User: The target is an RNA polymerase sigma-70 region 2 domain-containing protein from Streptomyces, possibly just one domain of it: MKSTDTPARRPGSLDDLLVKVGRGDRDAFGQLYDRITPLLLSRRQVGGATPDEAADQVRAGLVRLWRDAPGYPPGSGAMAWIWHHSHP

The starting design is a 93-residue minibinder: MSEEAIELFKREIKAFLDHIKKQYGISDEVREKLIREIDKVDPNDEAALRSAFKSIARVLKKENPSIDADLLGEALAMQAALAMERAKEREKQ

Here is the predicted structure of the unmutated complex.
Amino acid sequence: MKSTDTPARRPGSLDDLLVKVGRGDRDAFGQLYDRITPLLLSRRQVGGATPDEAADQVRAGLVRLWRDAPGYPPGSGAMAWIWHHSHP
Amino acid sequence: MSEEAIELFKREIKAFLDHIKKQYGISDEVREKLIREIDKVDPNDEAALRSAFKSIARVLKKENPSIDADLLGEALAMQAALAMERAKEREKQ
């Protein structure tokens, strides 16, 4: 049924989720959201944001991430990519 | 890096750790242990930093198994890179 087997990419890995997000997979986006949002909130608040400001900034950054994800090069370092593309 | 820059860097890492502690309900005992690990690290030794962040993430996961240790270790490394950038910018002023 599969026409090709690619080298092992771990299901559920951050890389796997990000590739799927780039293809428009909303379930993958939800899973990515759940995993990274606590860390992104911490980043904003360490930078001086109030909790409400941090929530707004993370929301805006996740919109940007959604728009940019089709350009993610698979296997290039998902966390670093997310960190750079989730700024508001 | 100057001593002032190193202190700023460590302060920012500790602040991020304290936010993680709040989000995941980490005990004061574990926090104090991790603060000591941060205080010992040489921020100019990239390998030691990476090793320290992996160790910190594993300790946190041991206390709260819902933590993704690999993800948290990467987040610590990224936050440290930002803290280093800010500390070096301050030295130029």

Where is the site?

Advisor: It lies on the target's helices and comprises L14, R35, P38, L39, L41, S42, R43, Q45, V46, M79, A80, W83 and H84. All structures and effects here are computed, not measured. The starting design, our first parent sequence, has no reliably predicted placement on the target.

User: What does H19S/D68Y do?

Advisor: It is expected to hurt. The binder trades a histidine on helix 1 for a small serine, and a loop aspartate for a bulky tyrosine. Neither parent nor variant docks convincingly, so contacts cannot explain the decline.

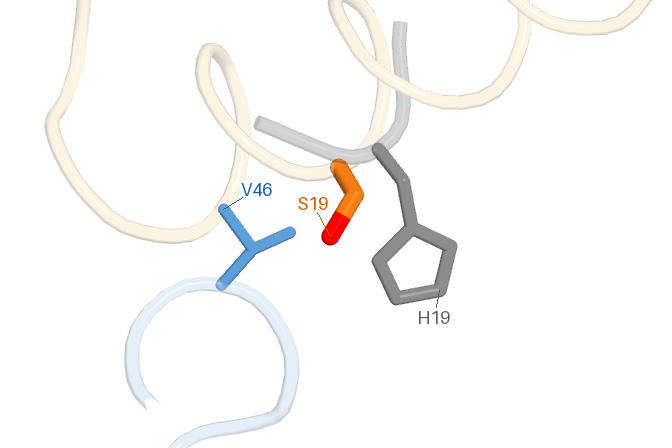
H19S near target V46, with the old binder laid onto the new pose; close-ups show old side chains in gray, new ones in orange and target residues in blue. Here and below, any dashes link polar atoms that lie close in one sampled model; the text goes by what most predictions agree on, which may be fewer bonds.

User: And L71M/L72R, on helix 4?

Advisor: This pair is also expected to hurt. Two neighboring leucines give way to a flexible methionine and a charged arginine, but the placement stays uncertain and the cause is unclear.

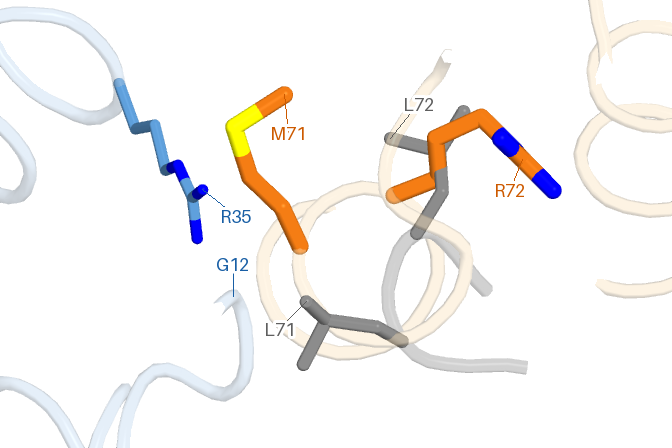
L71M/L72R near target G12 and R35, with the old binder laid onto the new pose.

User: What about A15I/D68G?

Advisor: Again, the substitutions are expected to hurt. Helix 1 gains bulk and the loop loses a charge, with no dependable interface to interpret. The starting design remains the parent sequence.

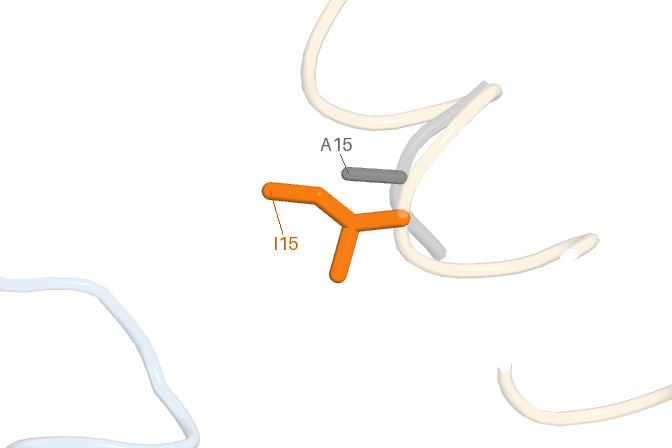
A15I, with the old binder laid onto the new pose and no target residue close enough to draw.

User: How does I20V/E74Q fare?

Advisor: It is expected to help greatly, and it becomes the parent sequence. The binder now has a well-defined pose. V20, on helix 1, rests against target L39 and has a backbone hydrogen bond with target S42, while Q74, on helix 4, lies against target M79.

Valine is slightly smaller than isoleucine and may let the helix sit closer. Glutamine keeps glutamate's shape without its charge, which may suit a nonpolar methionine neighbor. Since they arrive together, neither can take the credit alone.

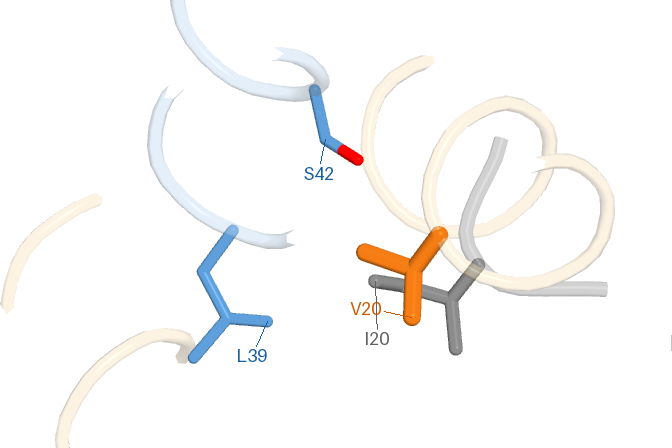
I20V with target L39 and S42.

User: What happens with M78D/Q79F, on helix 4?

Advisor: These are expected to hurt badly, and the pose is no longer reliable. In the parent, binder M78 lies against target A80 and W83, and binder Q79 against target R43. Aspartate would put a charge on a nonpolar patch, while phenylalanine would replace a polar side chain with a rigid ring. Either could be responsible.

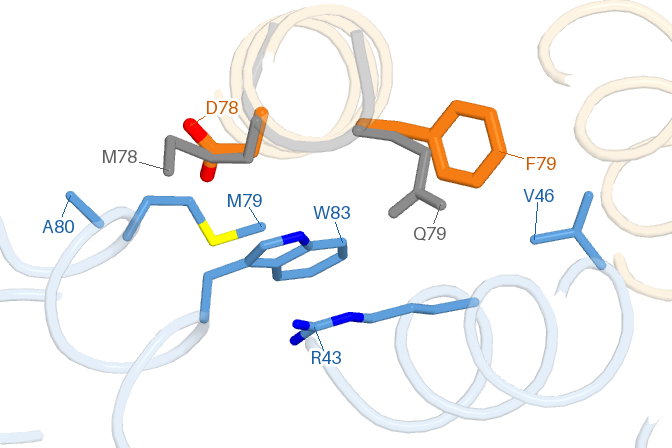
M78D/Q79F laid onto the parent's pose, with target R43, V46, M79, A80 and W83.

User: And Q23N/Q79V?

Advisor: Expect this to hurt a great deal too. Binder Q23, on helix 1, reaches target P38 and L41, and asparagine may be one carbon too short to do so. Valine at binder position 79 is a shorter, nonpolar neighbor for target R43, and less favorable in a helix. No clear docking survives the pair.

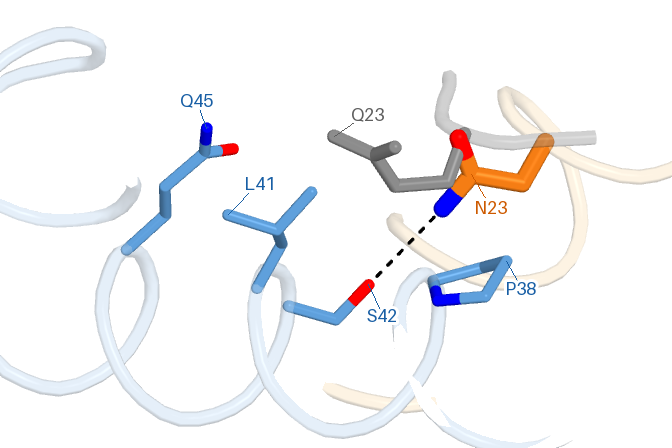
Q23N with target P38, L41, S42 and Q45.

User: What about F16D/H19F, on helix 1?

Advisor: The pair is expected to hurt severely, leaving the placement uncertain. The parent's F16 covers target S42, R43 and V46. Its H19 sits against target S42, Q45 and V46, with a backbone hydrogen bond to S42. Exchanging the broad F16 ring for a small charged group plausibly costs much of that packing, though this variant cannot separate the two substitutions.

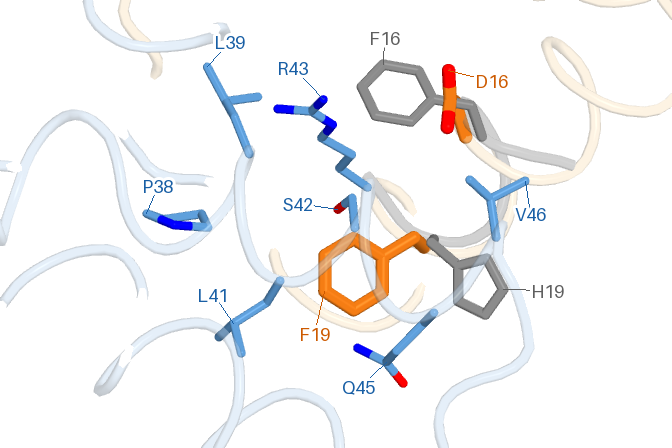
F16D/H19F laid onto the parent's pose, with target S42, R43, Q45 and V46 among the residues drawn.

User: What does L72V/L82D do, on helix 4?

Advisor: It is expected to help, and both substitutions enter the parent sequence. Binder L82 only grazes target R43 and W83, whereas D82 forms a salt bridge with R43 and a hydrogen bond to W83. A carboxylate suits this spot because it can pair with arginine's positive charge and accept a hydrogen bond from tryptophan's ring NH.

Binder position 72 just brushes target L39 with either side chain. Elsewhere, binder F16 gains contact with target W83, and binder Y24 with target L39. The new polar bonds are the likeliest explanation, although L72V may contribute.

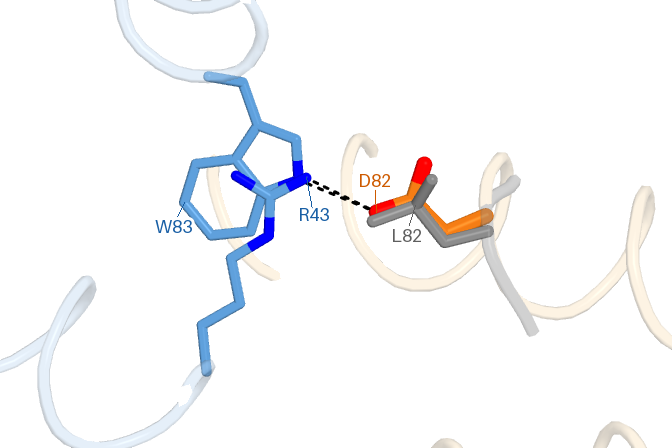
L82D with target R43 and W83.

User: How about Q79L/D82S?

Advisor: That is expected to hurt substantially, and the pose becomes doubtful. Serine is uncharged and shorter than aspartate, so it cannot keep binder D82's salt bridge to target R43 and may not reach target W83. Binder Q79 makes only glancing contact with target R43, V46 and W83 in this parent, but its replacement could matter too.

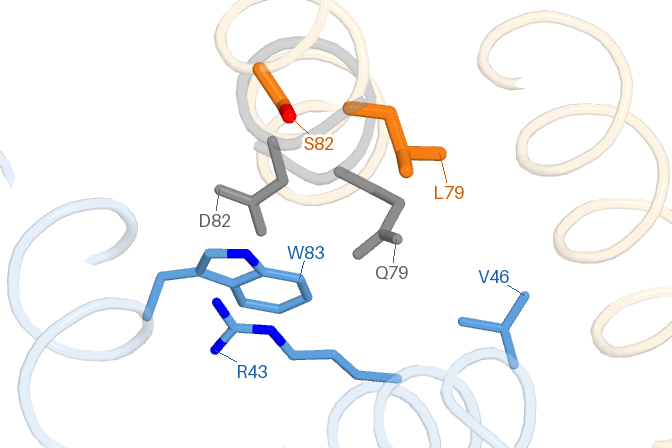
Q79L/D82S laid onto the parent's pose, with target R43, V46 and W83.

User: And Q23W/L71K?

Advisor: Together they are expected to hurt sharply, with no trustworthy pose remaining. Binder L71, on helix 4, nestles among target L14, R35, L39 and M79. Lysine would bring a positive charge into that largely nonpolar pocket, beside an arginine. Tryptophan may also be too bulky where binder Q23 meets target P38 and L41.

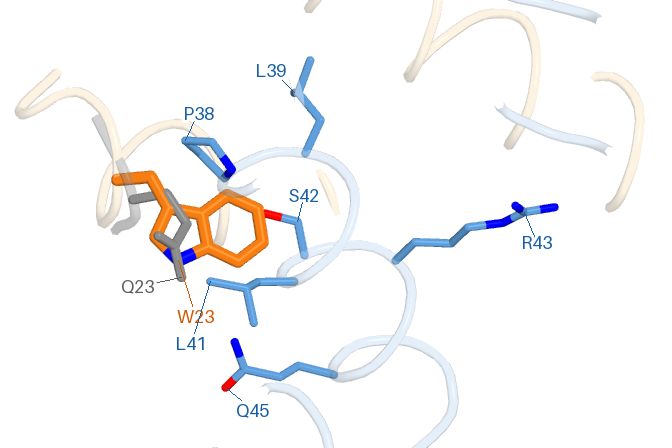
Q23W laid onto the parent's pose, with target P38, L41, S42 and Q45 among the residues drawn.

User: What comes of Y24L/M78Q?

Advisor: Little change is expected, so the parent sequence stays. On helix 1, binder Y24 contacts target P38 and L39, while leucine keeps only P38. Binder Q78 retains methionine's contacts with target A80 and W83 and adds target M79. The loss and gain may offset each other, or both may be minor.

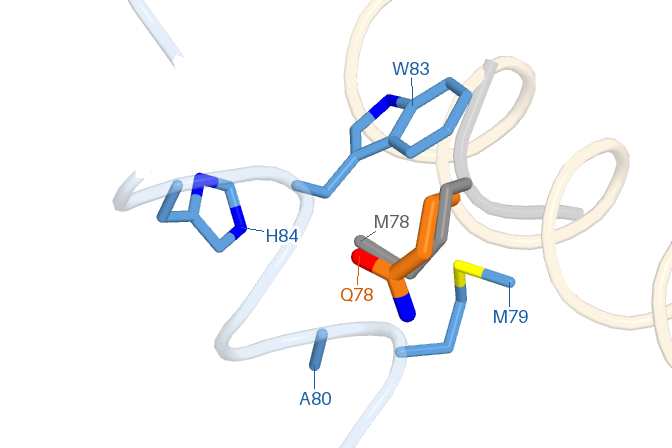
M78Q with target M79, A80, W83 and H84.

User: And Y24K/Q79A?

Advisor: This variant is expected to hurt considerably and has no convincing placement. Lysine puts a charge where binder Y24 covers the nonpolar target residues P38 and L39, which may be harder to accommodate than leucine. Alanine removes the amide of binder Q79. That glutamine's light contacts explain little, yet each variant replacing it has lost the pose, always alongside another substitution.

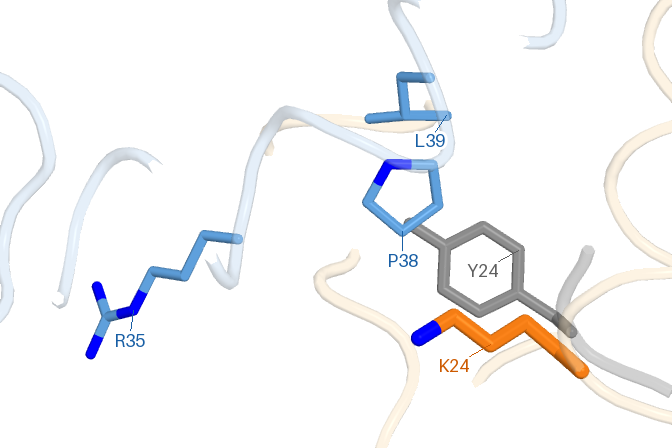
Y24K laid onto the parent's pose, with target R35, P38 and L39.

User: What about D68Y/A75G?

Advisor: It is expected to hurt markedly, and the docking becomes uncertain. Binder A75, on helix 4, fits its methyl group against target L39 and W83. Glycine removes that group and tends to loosen helices. In the loop, binder D68 only skims target R35, but tyrosine would remove a negative charge near that arginine.

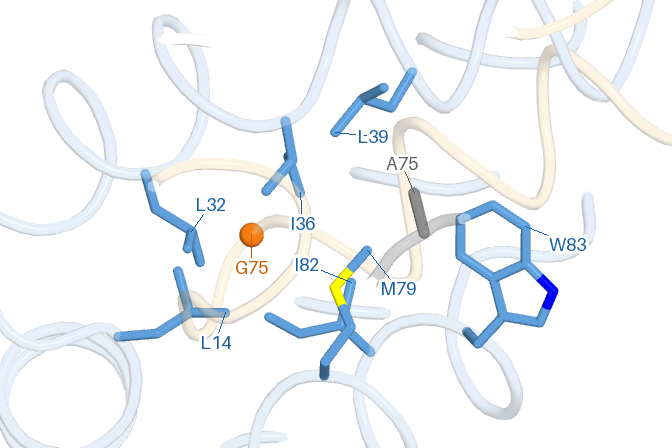
A75G laid onto the parent's pose, with target L39, M79 and W83 among the residues drawn.

User: How does E12Y/M78T turn out?

Advisor: It is expected to make little difference, although the pose shifts. On helix 1, binder E12 hardly reaches target V46, whereas Y12 lies against target R43, V46 and W83. Binder R11 gains packing and a backbone hydrogen bond with target V46, and binder A15 meets target S42.

In exchange, binder F16 loses target S42, R43 and V46, and binder T78 keeps W83 but not A80. The tyrosine seems to take over part of F16's role, so the new contacts bring no net gain. The parent is retained.

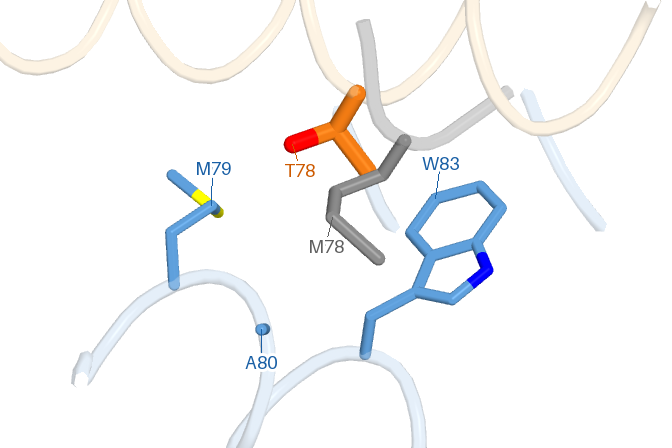
M78T with target M79, A80 and W83.

User: What does H19F/R36A do?

Advisor: This is expected to help, and it becomes the parent sequence. Binder F19 sits against target S42, Q45 and V46, as histidine does, though without the backbone hydrogen bond. Its larger, nonpolar ring may cover the valine and the glutamine's carbon chain better.

Binder position 36, on helix 2, has no lasting target contact either way, but an indirect effect is possible. The result also suggests that F16D is the main problem in F16D/H19F, though the parents differ.

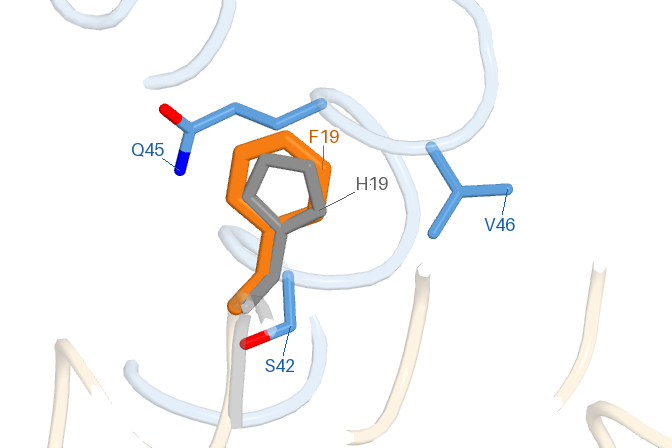
H19F with target S42, Q45 and V46.

User: And L34M/M78N?

Advisor: The expected effect is about neutral, and the parent stays. Binder position 34, on helix 2, makes no persistent contact with the target as leucine or methionine. Binder N78 touches target M79, A80 and W83, just as methionine does in this parent. Along with the glutamine and threonine variants, this suggests that position 78 accepts a range of uncharged side chains.

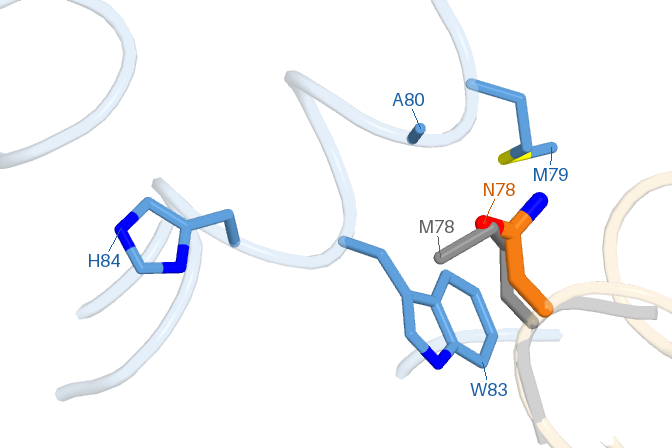
M78N with target M79, A80, W83 and H84.

User: What about A75G/D82N?

Advisor: These substitutions are expected to hurt. Binder A75's packing against target L39 and W83 fades to light contact between G75 and target L39, M79 and W83. Binder N82 only grazes target R43 and W83, losing both the salt bridge and the hydrogen bond. Asparagine is nearly the same shape as aspartate, which points to the charge mattering, although the glycine may share the blame.

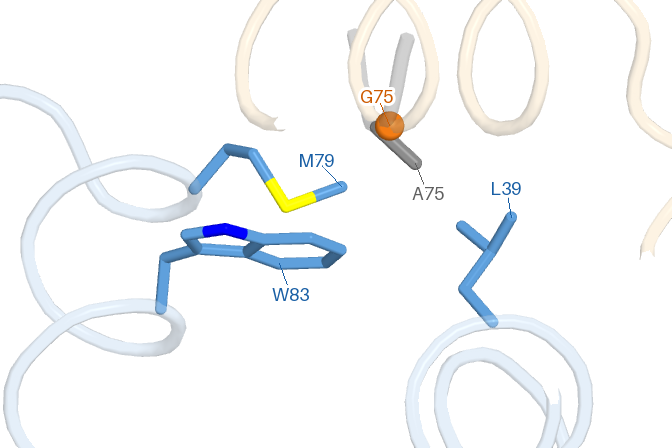
A75G with target L39, M79 and W83.

User: And D68E/Q74I?

Advisor: The pair is expected to hurt heavily, and the binder adopts a different pose. In this parent, binder D68 forms a salt bridge with target R35, but E68 has no stable target contact despite keeping the charge. Binder position 74 moves from target M79 to target V63, outside the site. The longer acid may fit poorly, or the branched isoleucine may favor another surface; the two effects cannot be separated.

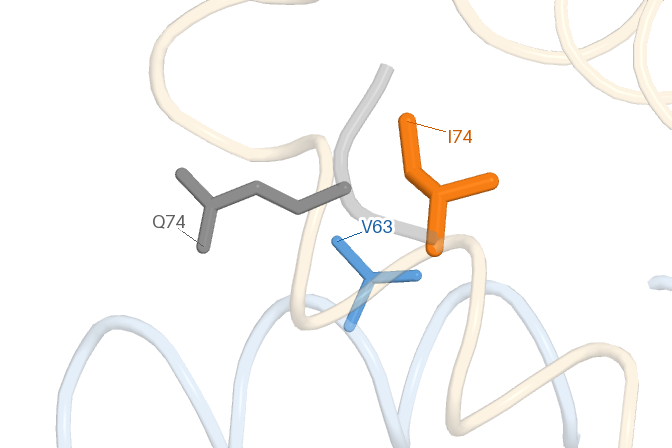
Q74I with target V63, with the old binder laid onto the new pose.

User: Which design is best overall?

Advisor: The one carrying H19F/I20V/R36A/L72V/E74Q/L82D. It has a confidently modelled interface and is predicted to be far better than the start.

Its sequence is: MSEEAIELFKREIKAFLDFVKKQYGISDEVREKLIAEIDKVDPNDEAALRSAFKSIARVLKKENPSIDADLVGQALAMQAADAMERAKEREKQ

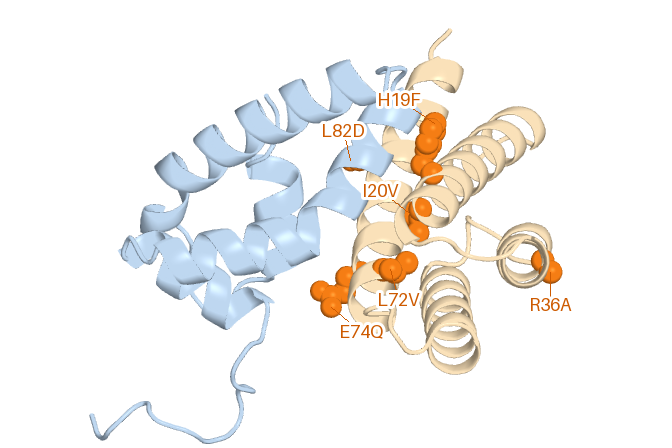
The final complex, with the target in pale blue, the binder in pale orange and side chains that differ from the start as orange spheres.

User: What does this target want from a binder?

Advisor: The predictions favor a largely nonpolar interface on two helices, flanked by two aspartates. On binder helix 1, aromatic F16 and F19 cover the area around target S42 and V46, while Q23 and Y24 meet the area around target P38. On helix 4, nonpolar L71 sits among target L14, R35, L39 and M79, and small A75 fits against target L39 and W83. Neutral Q74 lies beside target M79 and, together with V20, accompanies the first well-defined pose. Binder D68 pairs with target R43's fellow arginine R35, and binder D82 with target R43 and W83.

Binder position 78 tolerates several uncharged residues, while Q79 is safest kept. The predictions disfavor charges at binder positions 16, 24, 71 and 78, glycine at 75, a shorter or much bulkier residue at 23, isoleucine at 74, and replacing either aspartate. Because every variant changes two residues, these single-position preferences remain inferences.